Interviewer: The target is a cystatin domain-containing protein from Rhabditomorpha: MVGGHTEQDPTKKEYTDFAWKAVKGINDQASNNGPYYYVPIKVVKATTQVVAGLSTNLEVLVGESTCKKGELQAHEISASNCQAKEGGSRALYKVNIWEKPWENFEQFNVEKIRDVAANEQI

The starting nanobody, numbered sequentially like the target: EVQLVESGGGLVQAGDSLRLSCTASGRTGSRALMAWFRQAPGKEREFVSVIKMSDGDTDYADSVRGRFSISADSAKNTVYLQMNSLKPEDTAVYYCAVFVLDDDDEDRPPEWVAHWGQGTQVTVSS

Computed backbone of the complex, before any changes:
Amino acid sequence: MVGGHTEQDPTKKEYTDFAWKAVKGINDQASNNGPYYYVPIKVVKATTQVVAGLSTNLEVLVGESTCKKGELQAHEISASNCQAKEGGSRALYKVNIWEKPWENFEQFNVEKIRDVAANEQI
Amino acid sequence: EVQLVESGGGLVQAGDSLRLSCTASGRTGSRALMAWFRQAPGKEREFVSVIKMSDGDTDYADSVRGRFSISADSAKNTVYLQMNSLKPEDTAVYYCAVFVLDDDDEDRPPEWVAHWGQGTQVTVSS
Repeated sequence: MVGGHTEQDPTKKEYTDFAWKAVKGINDQASNNGPYYYVPIKVVKATTQVVAGLSTNLEVLVGESTCKKGELQAHEISASNCQAKEGGSRALYKVNIWEKPWENFEQFNVEKIRDVAANEQI
Repeated sequence: EVQLVESGGGLVQAGDSLRLSCTASGRTGSRALMAWFRQAPGKEREFVSVIKMSDGDTDYADSVRGRFSISADSAKNTVYLQMNSLKPEDTAVYYCAVFVLDDDDEDRPPEWVAHWGQGTQVTVSS
């Protein structure tokens, strides 16, 4: 019986969608109290594991956007209206999503891995 | 439209083995999870085992771990549940399910869609 992480294509739409869901929690962290929302730039890595459901682990590059807090509410930001600012703050986040489809259960956890320089290729 | 057909249930004695099978017809997509659940009389349906069809990754409920084994034949869209060392408390209707991630529509988030079989009775006498 083999359990373990399986590498996935990080460019799949489902992972980008998870990244946008996760960024609400990232923007809610007390350490992220600047005047602009963070947005996902890129899902860098995706792995999955079957563990009483499906566990998805992403590494998501996020960045300071052009969208000011107070001009949009957090639930209103999306890829269509909020873009990452050139030269803005960037960070790499670990995002875990645990799903049990038979229970309609979905649980997110986010944790900052490190800051990323604005021009670092990642 | 996905349809599931289970087979292999029956009446056995404690300590015996049974093998259930479940064949899915129709398209299940690239990220299907196939699973077994069971429901004993008067109880809620409970998770038994799951397999990710694309890579064979598996998990089990604690109550069956080490006794049951799930496997798949991806070419036939079929999963098997090998049930060894059966106990009277394993008596239940066993349901096959497939969970398909609908990710083909770029205009909306992917959603899990569940399809359930009709169930097969397993009875374990003491």

Designer: All structures and binding outcomes here are computed predictions, not measurements.

Interviewer: The first edit is K52R in CDR2, where lysine hydrogen-bonds to target T48 and rests against V50. How does it look for binding?

Designer: Promising: predicted binding improves. Arginine keeps both contacts and adds a hydrogen bond to target T6, probably because its broad guanidinium group can bridge the two threonines. This becomes the baseline.

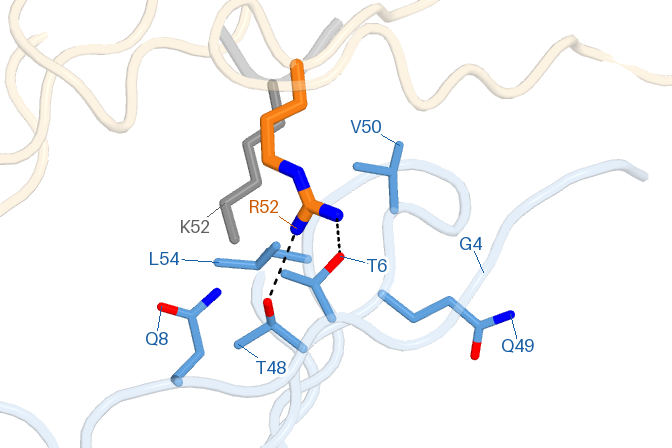
K52R near target T6, T48 and V50, with the old side chain gray, the new one orange and target residues blue. These views use one predicted model apiece and draw its polar contacts as dashes; the text follows the consensus of the predictions, so the two can differ.

Interviewer: In CDR2, T58 only grazes target V2 and V50. Is the T58I variant worse than the baseline?

Designer: No, it is predicted to be equivalent. Isoleucine merely brushes target M1 and V50, apparently burying little extra surface. The baseline stays.

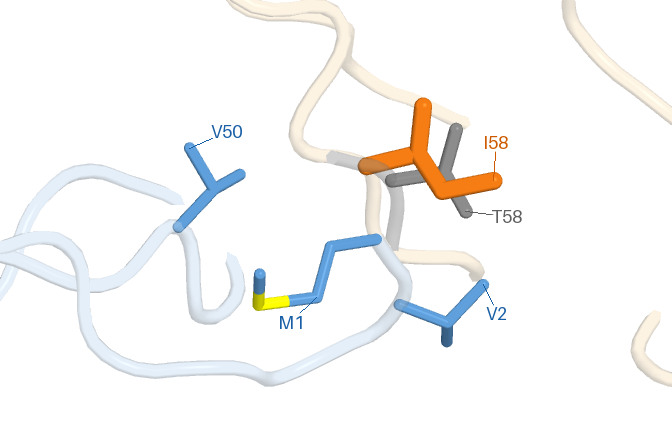
T58I near target M1, V2 and V50.

Interviewer: R52L replaces the arginine bridging target T6 and T48, while R108Y replaces a CDR3 residue grazing target K13. Does the pair strengthen binding?

Designer: No, predicted binding weakens. Leucine keeps target V50 but cannot make the hydrogen bonds, and tyrosine finds no lasting contact. I suspect the lost bridge, though either edit could contribute.

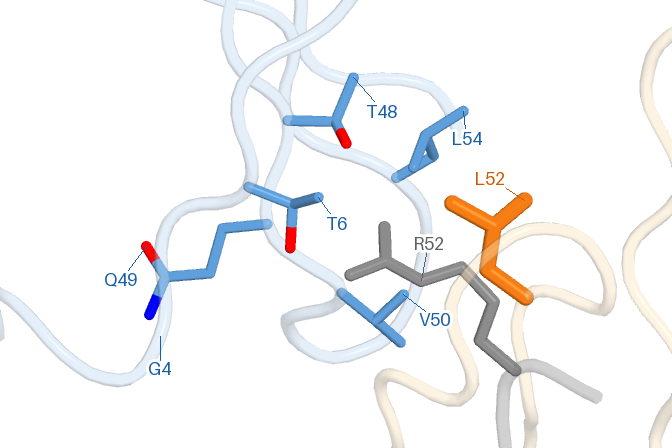
R52L near target T6, T48 and V50.

Interviewer: What do R52Q and R108L, at those same positions, do to binding?

Designer: They weaken it in the model. Binder L108 makes a backbone hydrogen bond to target K13, and Q52 touches V50 but bonds to neither threonine. Glutamine is polar, yet perhaps too short.

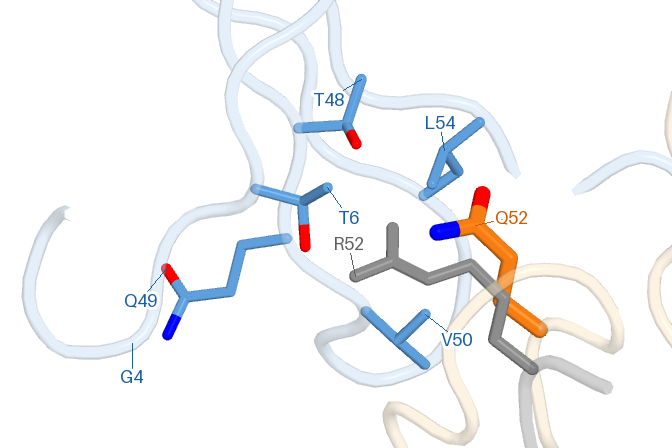
R52Q near target T6, T48 and V50.

Interviewer: T58S changes that lightly touching threonine, and P110A replaces a CDR3 proline lying against target E14. How does affinity change?

Designer: The prediction is that it rises, so both edits join the baseline. Serine only skims target V50, while alanine makes a backbone hydrogen bond to target D17. Removing proline frees a backbone NH and may relax the loop, but this variant cannot apportion credit.

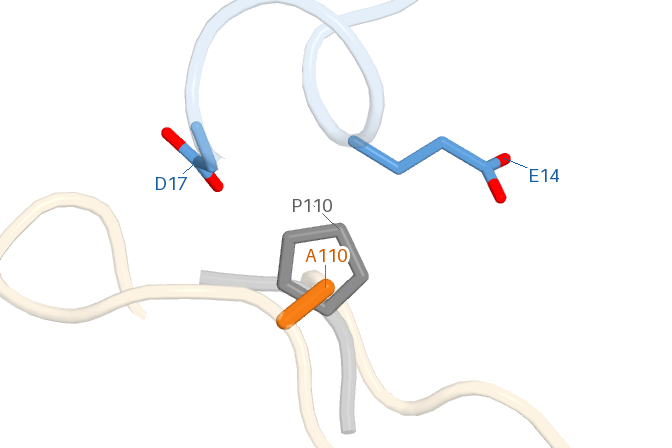
P110A near target E14 and D17.

Interviewer: D103, in CDR3, has no stable target contact. How does D103T look?

Designer: Favorable, with better predicted binding. Threonine settles against target K13, and losing a negative charge near target E14 may also help. It carries forward.

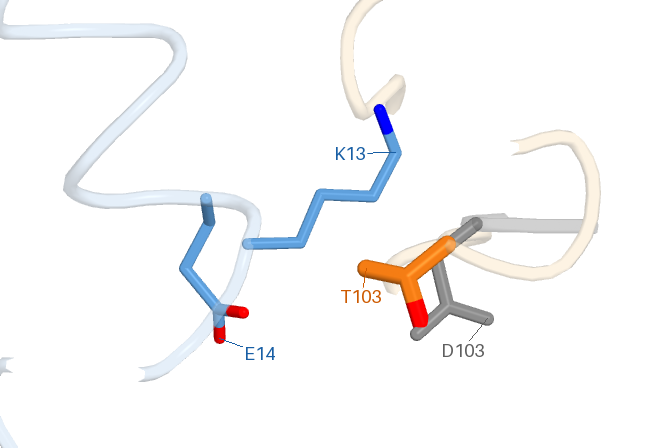
D103T near target K13 and E14.

Interviewer: Binder S58 just skims target V50. Is the S58A variant worse?

Designer: No, the model rates it about level. Alanine makes the same faint contact, suggesting the hydroxyl is dispensable. Serine stays.

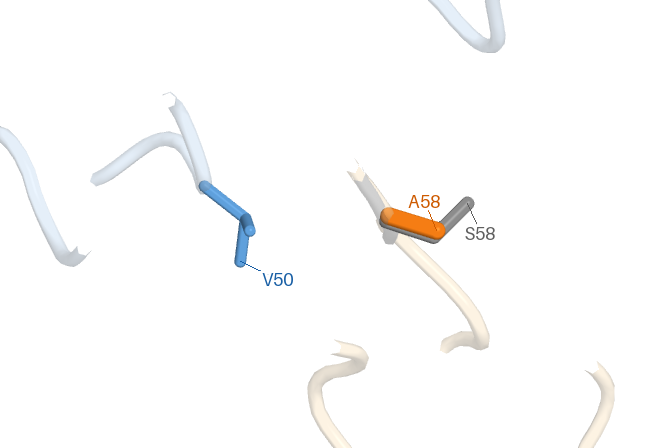
S58A near target V50.

Interviewer: R52V replaces the bridging arginine, and D105E lengthens a CDR3 aspartate grazing target K13. Do they strengthen binding?

Designer: No, computed binding gets weaker. Binder E105 gains a backbone hydrogen bond to target K13, but valine loses both threonine bonds and hardly reaches V50. Again the bridge is a plausible cause, though not an isolated one.

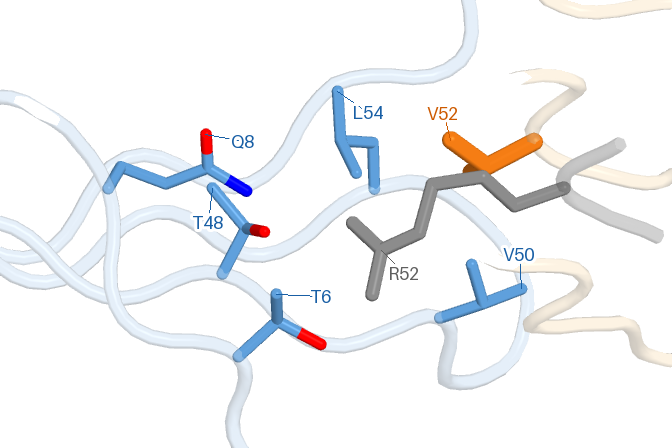
R52V near target T6, T48 and V50.

Interviewer: In CDR2, D57 lies against target V50 and hydrogen-bonds to the backbone of G3 and V50. In CDR3, L101 contacts target E14. What do D57V and L101N do?

Designer: They sharply weaken predicted binding, and the nanobody docks differently. Valine sits against target T48 and L54, while asparagine hydrogen-bonds to target E106. Valine's side chain cannot bond to the target backbone, which may release an anchor, but the other edit and the new pose cloud the explanation.

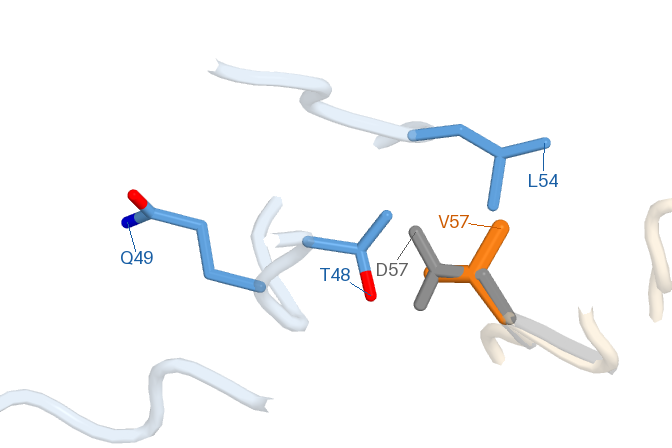
D57V near target T48, Q49 and L54, with the old binder laid onto the new pose.

Interviewer: W112 in CDR3 covers target L54, E99 and P101 and hydrogen-bonds to E99. How does W112V change affinity?

Designer: It is expected to fall steeply. Valine retains only target P101, and binder D59, L101 and A110 lose contacts too. The large indole probably fills this patch and steadies the surrounding interface while its NH satisfies the glutamate.

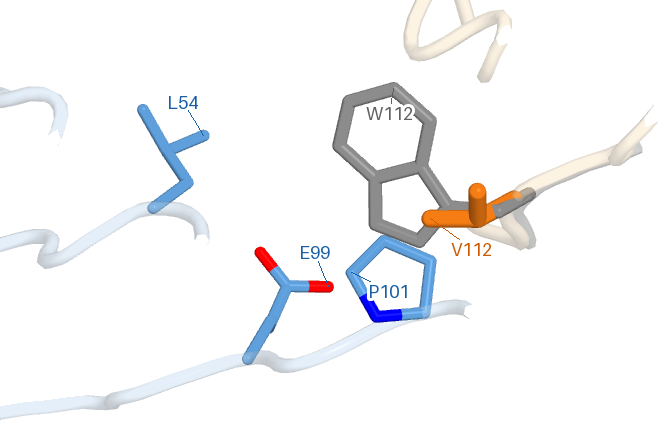
W112V near target L54, E99 and P101.

Interviewer: S58T restores the original residue where serine brushes target V50. How does that look?

Designer: Poor: predicted binding deteriorates. Threonine makes the same slight contact, so the contacts don't explain it. The result does suggest that T58S contributed to the earlier gain.

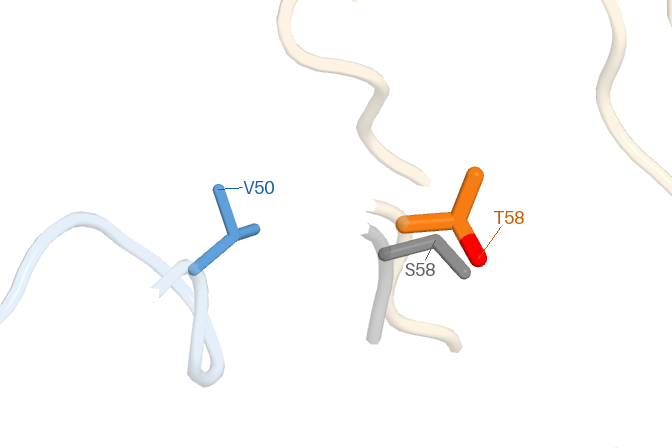
S58T near target V50.

Interviewer: Binder T103 rests against target K13, which binder D105 grazes. Is the variant with T103S and D105E worse?

Designer: Yes, it is predicted to be worse. Serine loses its contact, glutamate still only grazes the lysine, and binder A110 lets go of target E14 and D17. Threonine's methyl may matter, though D105E could also be responsible.

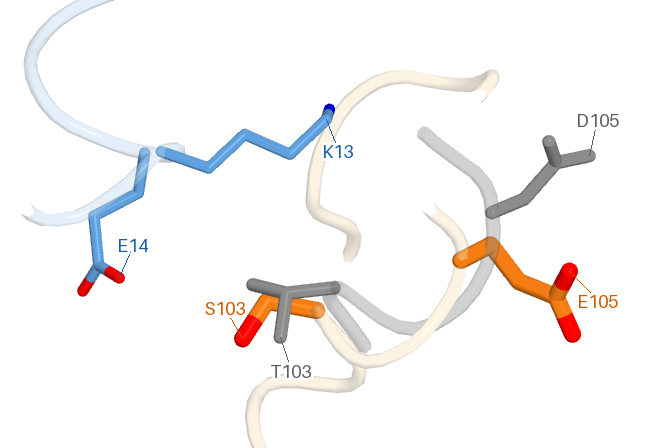
T103S and D105E near target K13 and E14.

Interviewer: R52Y puts a ring in place of the arginine touching target T6, T48 and V50. Does it strengthen binding?

Designer: No, modelled binding weakens and the pose shifts. Tyrosine lies against target V50 and L54 without either threonine bond, and binder R31 switches its salt bridge from target E14 to E99. This lone edit supports the idea that hydrophobic contact cannot replace the bridge.

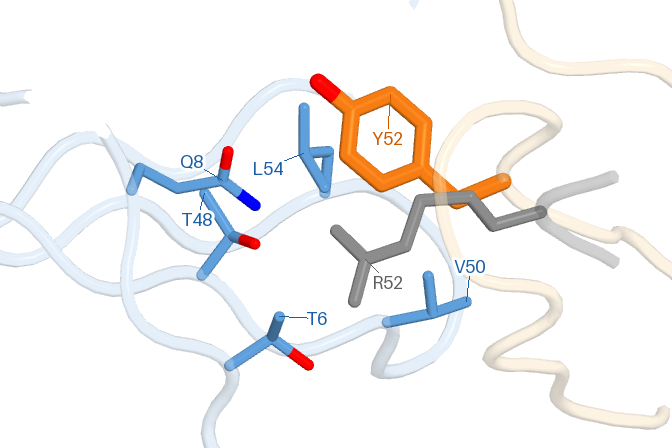
R52Y near target T6, T48, V50 and L54.

Interviewer: D59 in CDR2 touches target V50 and V51 and hydrogen-bonds to the A52 backbone. Binder A110 touches target E14 and makes a backbone bond to D17. What do D59Y and A110H do?

Designer: They strengthen predicted binding, and both enter the baseline. Tyrosine gives up the hydrogen bond but spreads across target V50, V51 and A52, a hydrophobic stretch suited to a ring. Histidine hydrogen-bonds to target E14 and E99 and leans on F18, while binder L101 and R108 lose contacts. Either edit could drive the gain.

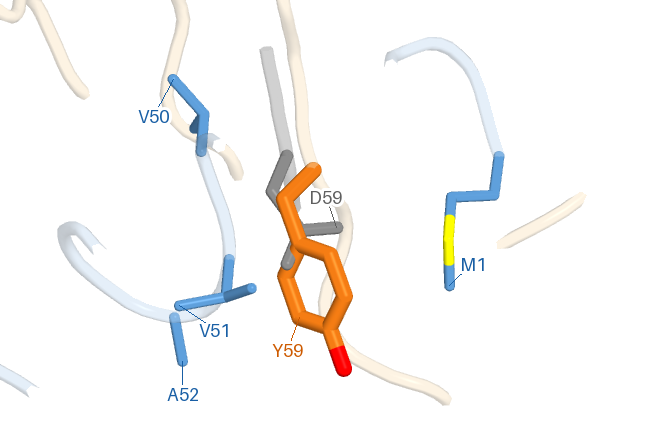
D59Y near target V50, V51 and A52.

Interviewer: Binder D57 touches target V50 and hydrogen-bonds to its backbone. How does D57N change affinity?

Designer: Predicted affinity is about unchanged. Asparagine touches target G3 and V50 and hydrogen-bonds to T6 instead, suggesting that the charge is dispensable. The baseline keeps aspartate.

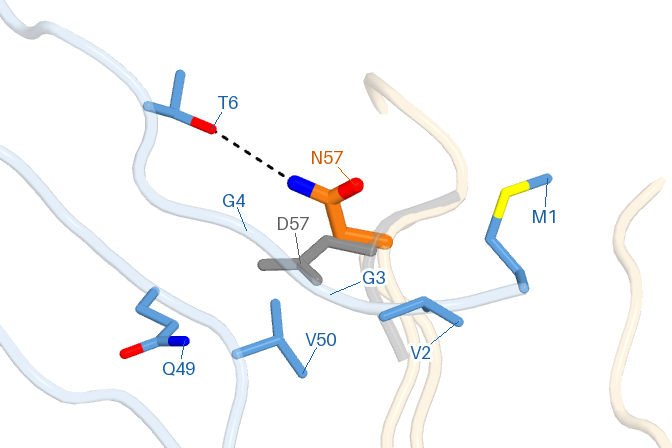
D57N near target G3, T6 and V50.

Interviewer: Which design is best overall?

Designer: The one carrying K52R, T58S, D59Y, D103T and P110H. Its predicted binding is far better than the start's, with a confidently modelled interface: EVQLVESGGGLVQAGDSLRLSCTASGRTGSRALMAWFRQAPGKEREFVSVIRMSDGDSYYADSVRGRFSISADSAKNTVYLQMNSLKPEDTAVYYCAVFVLDTDDEDRPHEWVAHWGQGTQVTVSS

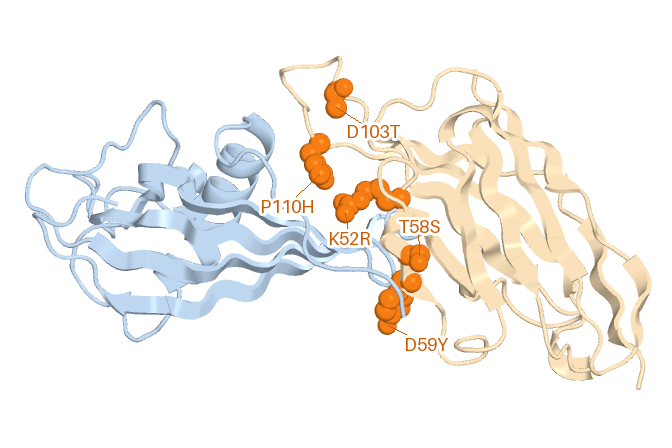
The final complex, with the target pale blue, the binder pale orange and side chains differing from the start as orange spheres.

Interviewer: What does this target want from a binder?

Designer: Around target T6, T48 and V50, the predictions favor a long hydrogen-bond donor, arginine, at binder position 52, and a small polar residue, aspartate or asparagine, at 57. Tryptophan at 112 covers target L54, E99 and P101, while binder F37, F47, F99 and W116 surround target W102, though those aromatics are untested.

Favored as a pair are tyrosine at 59, over target V50 to A52, and histidine at 110, between target E14 and E99. Serine or alanine suits 58, and threonine is preferred to aspartate at 103, although neither position is a main contact in the final model.

The predictions argue against giving up the bridge at 52, shrinking 112 to valine, returning 58 to threonine, or combining D57V with L101N.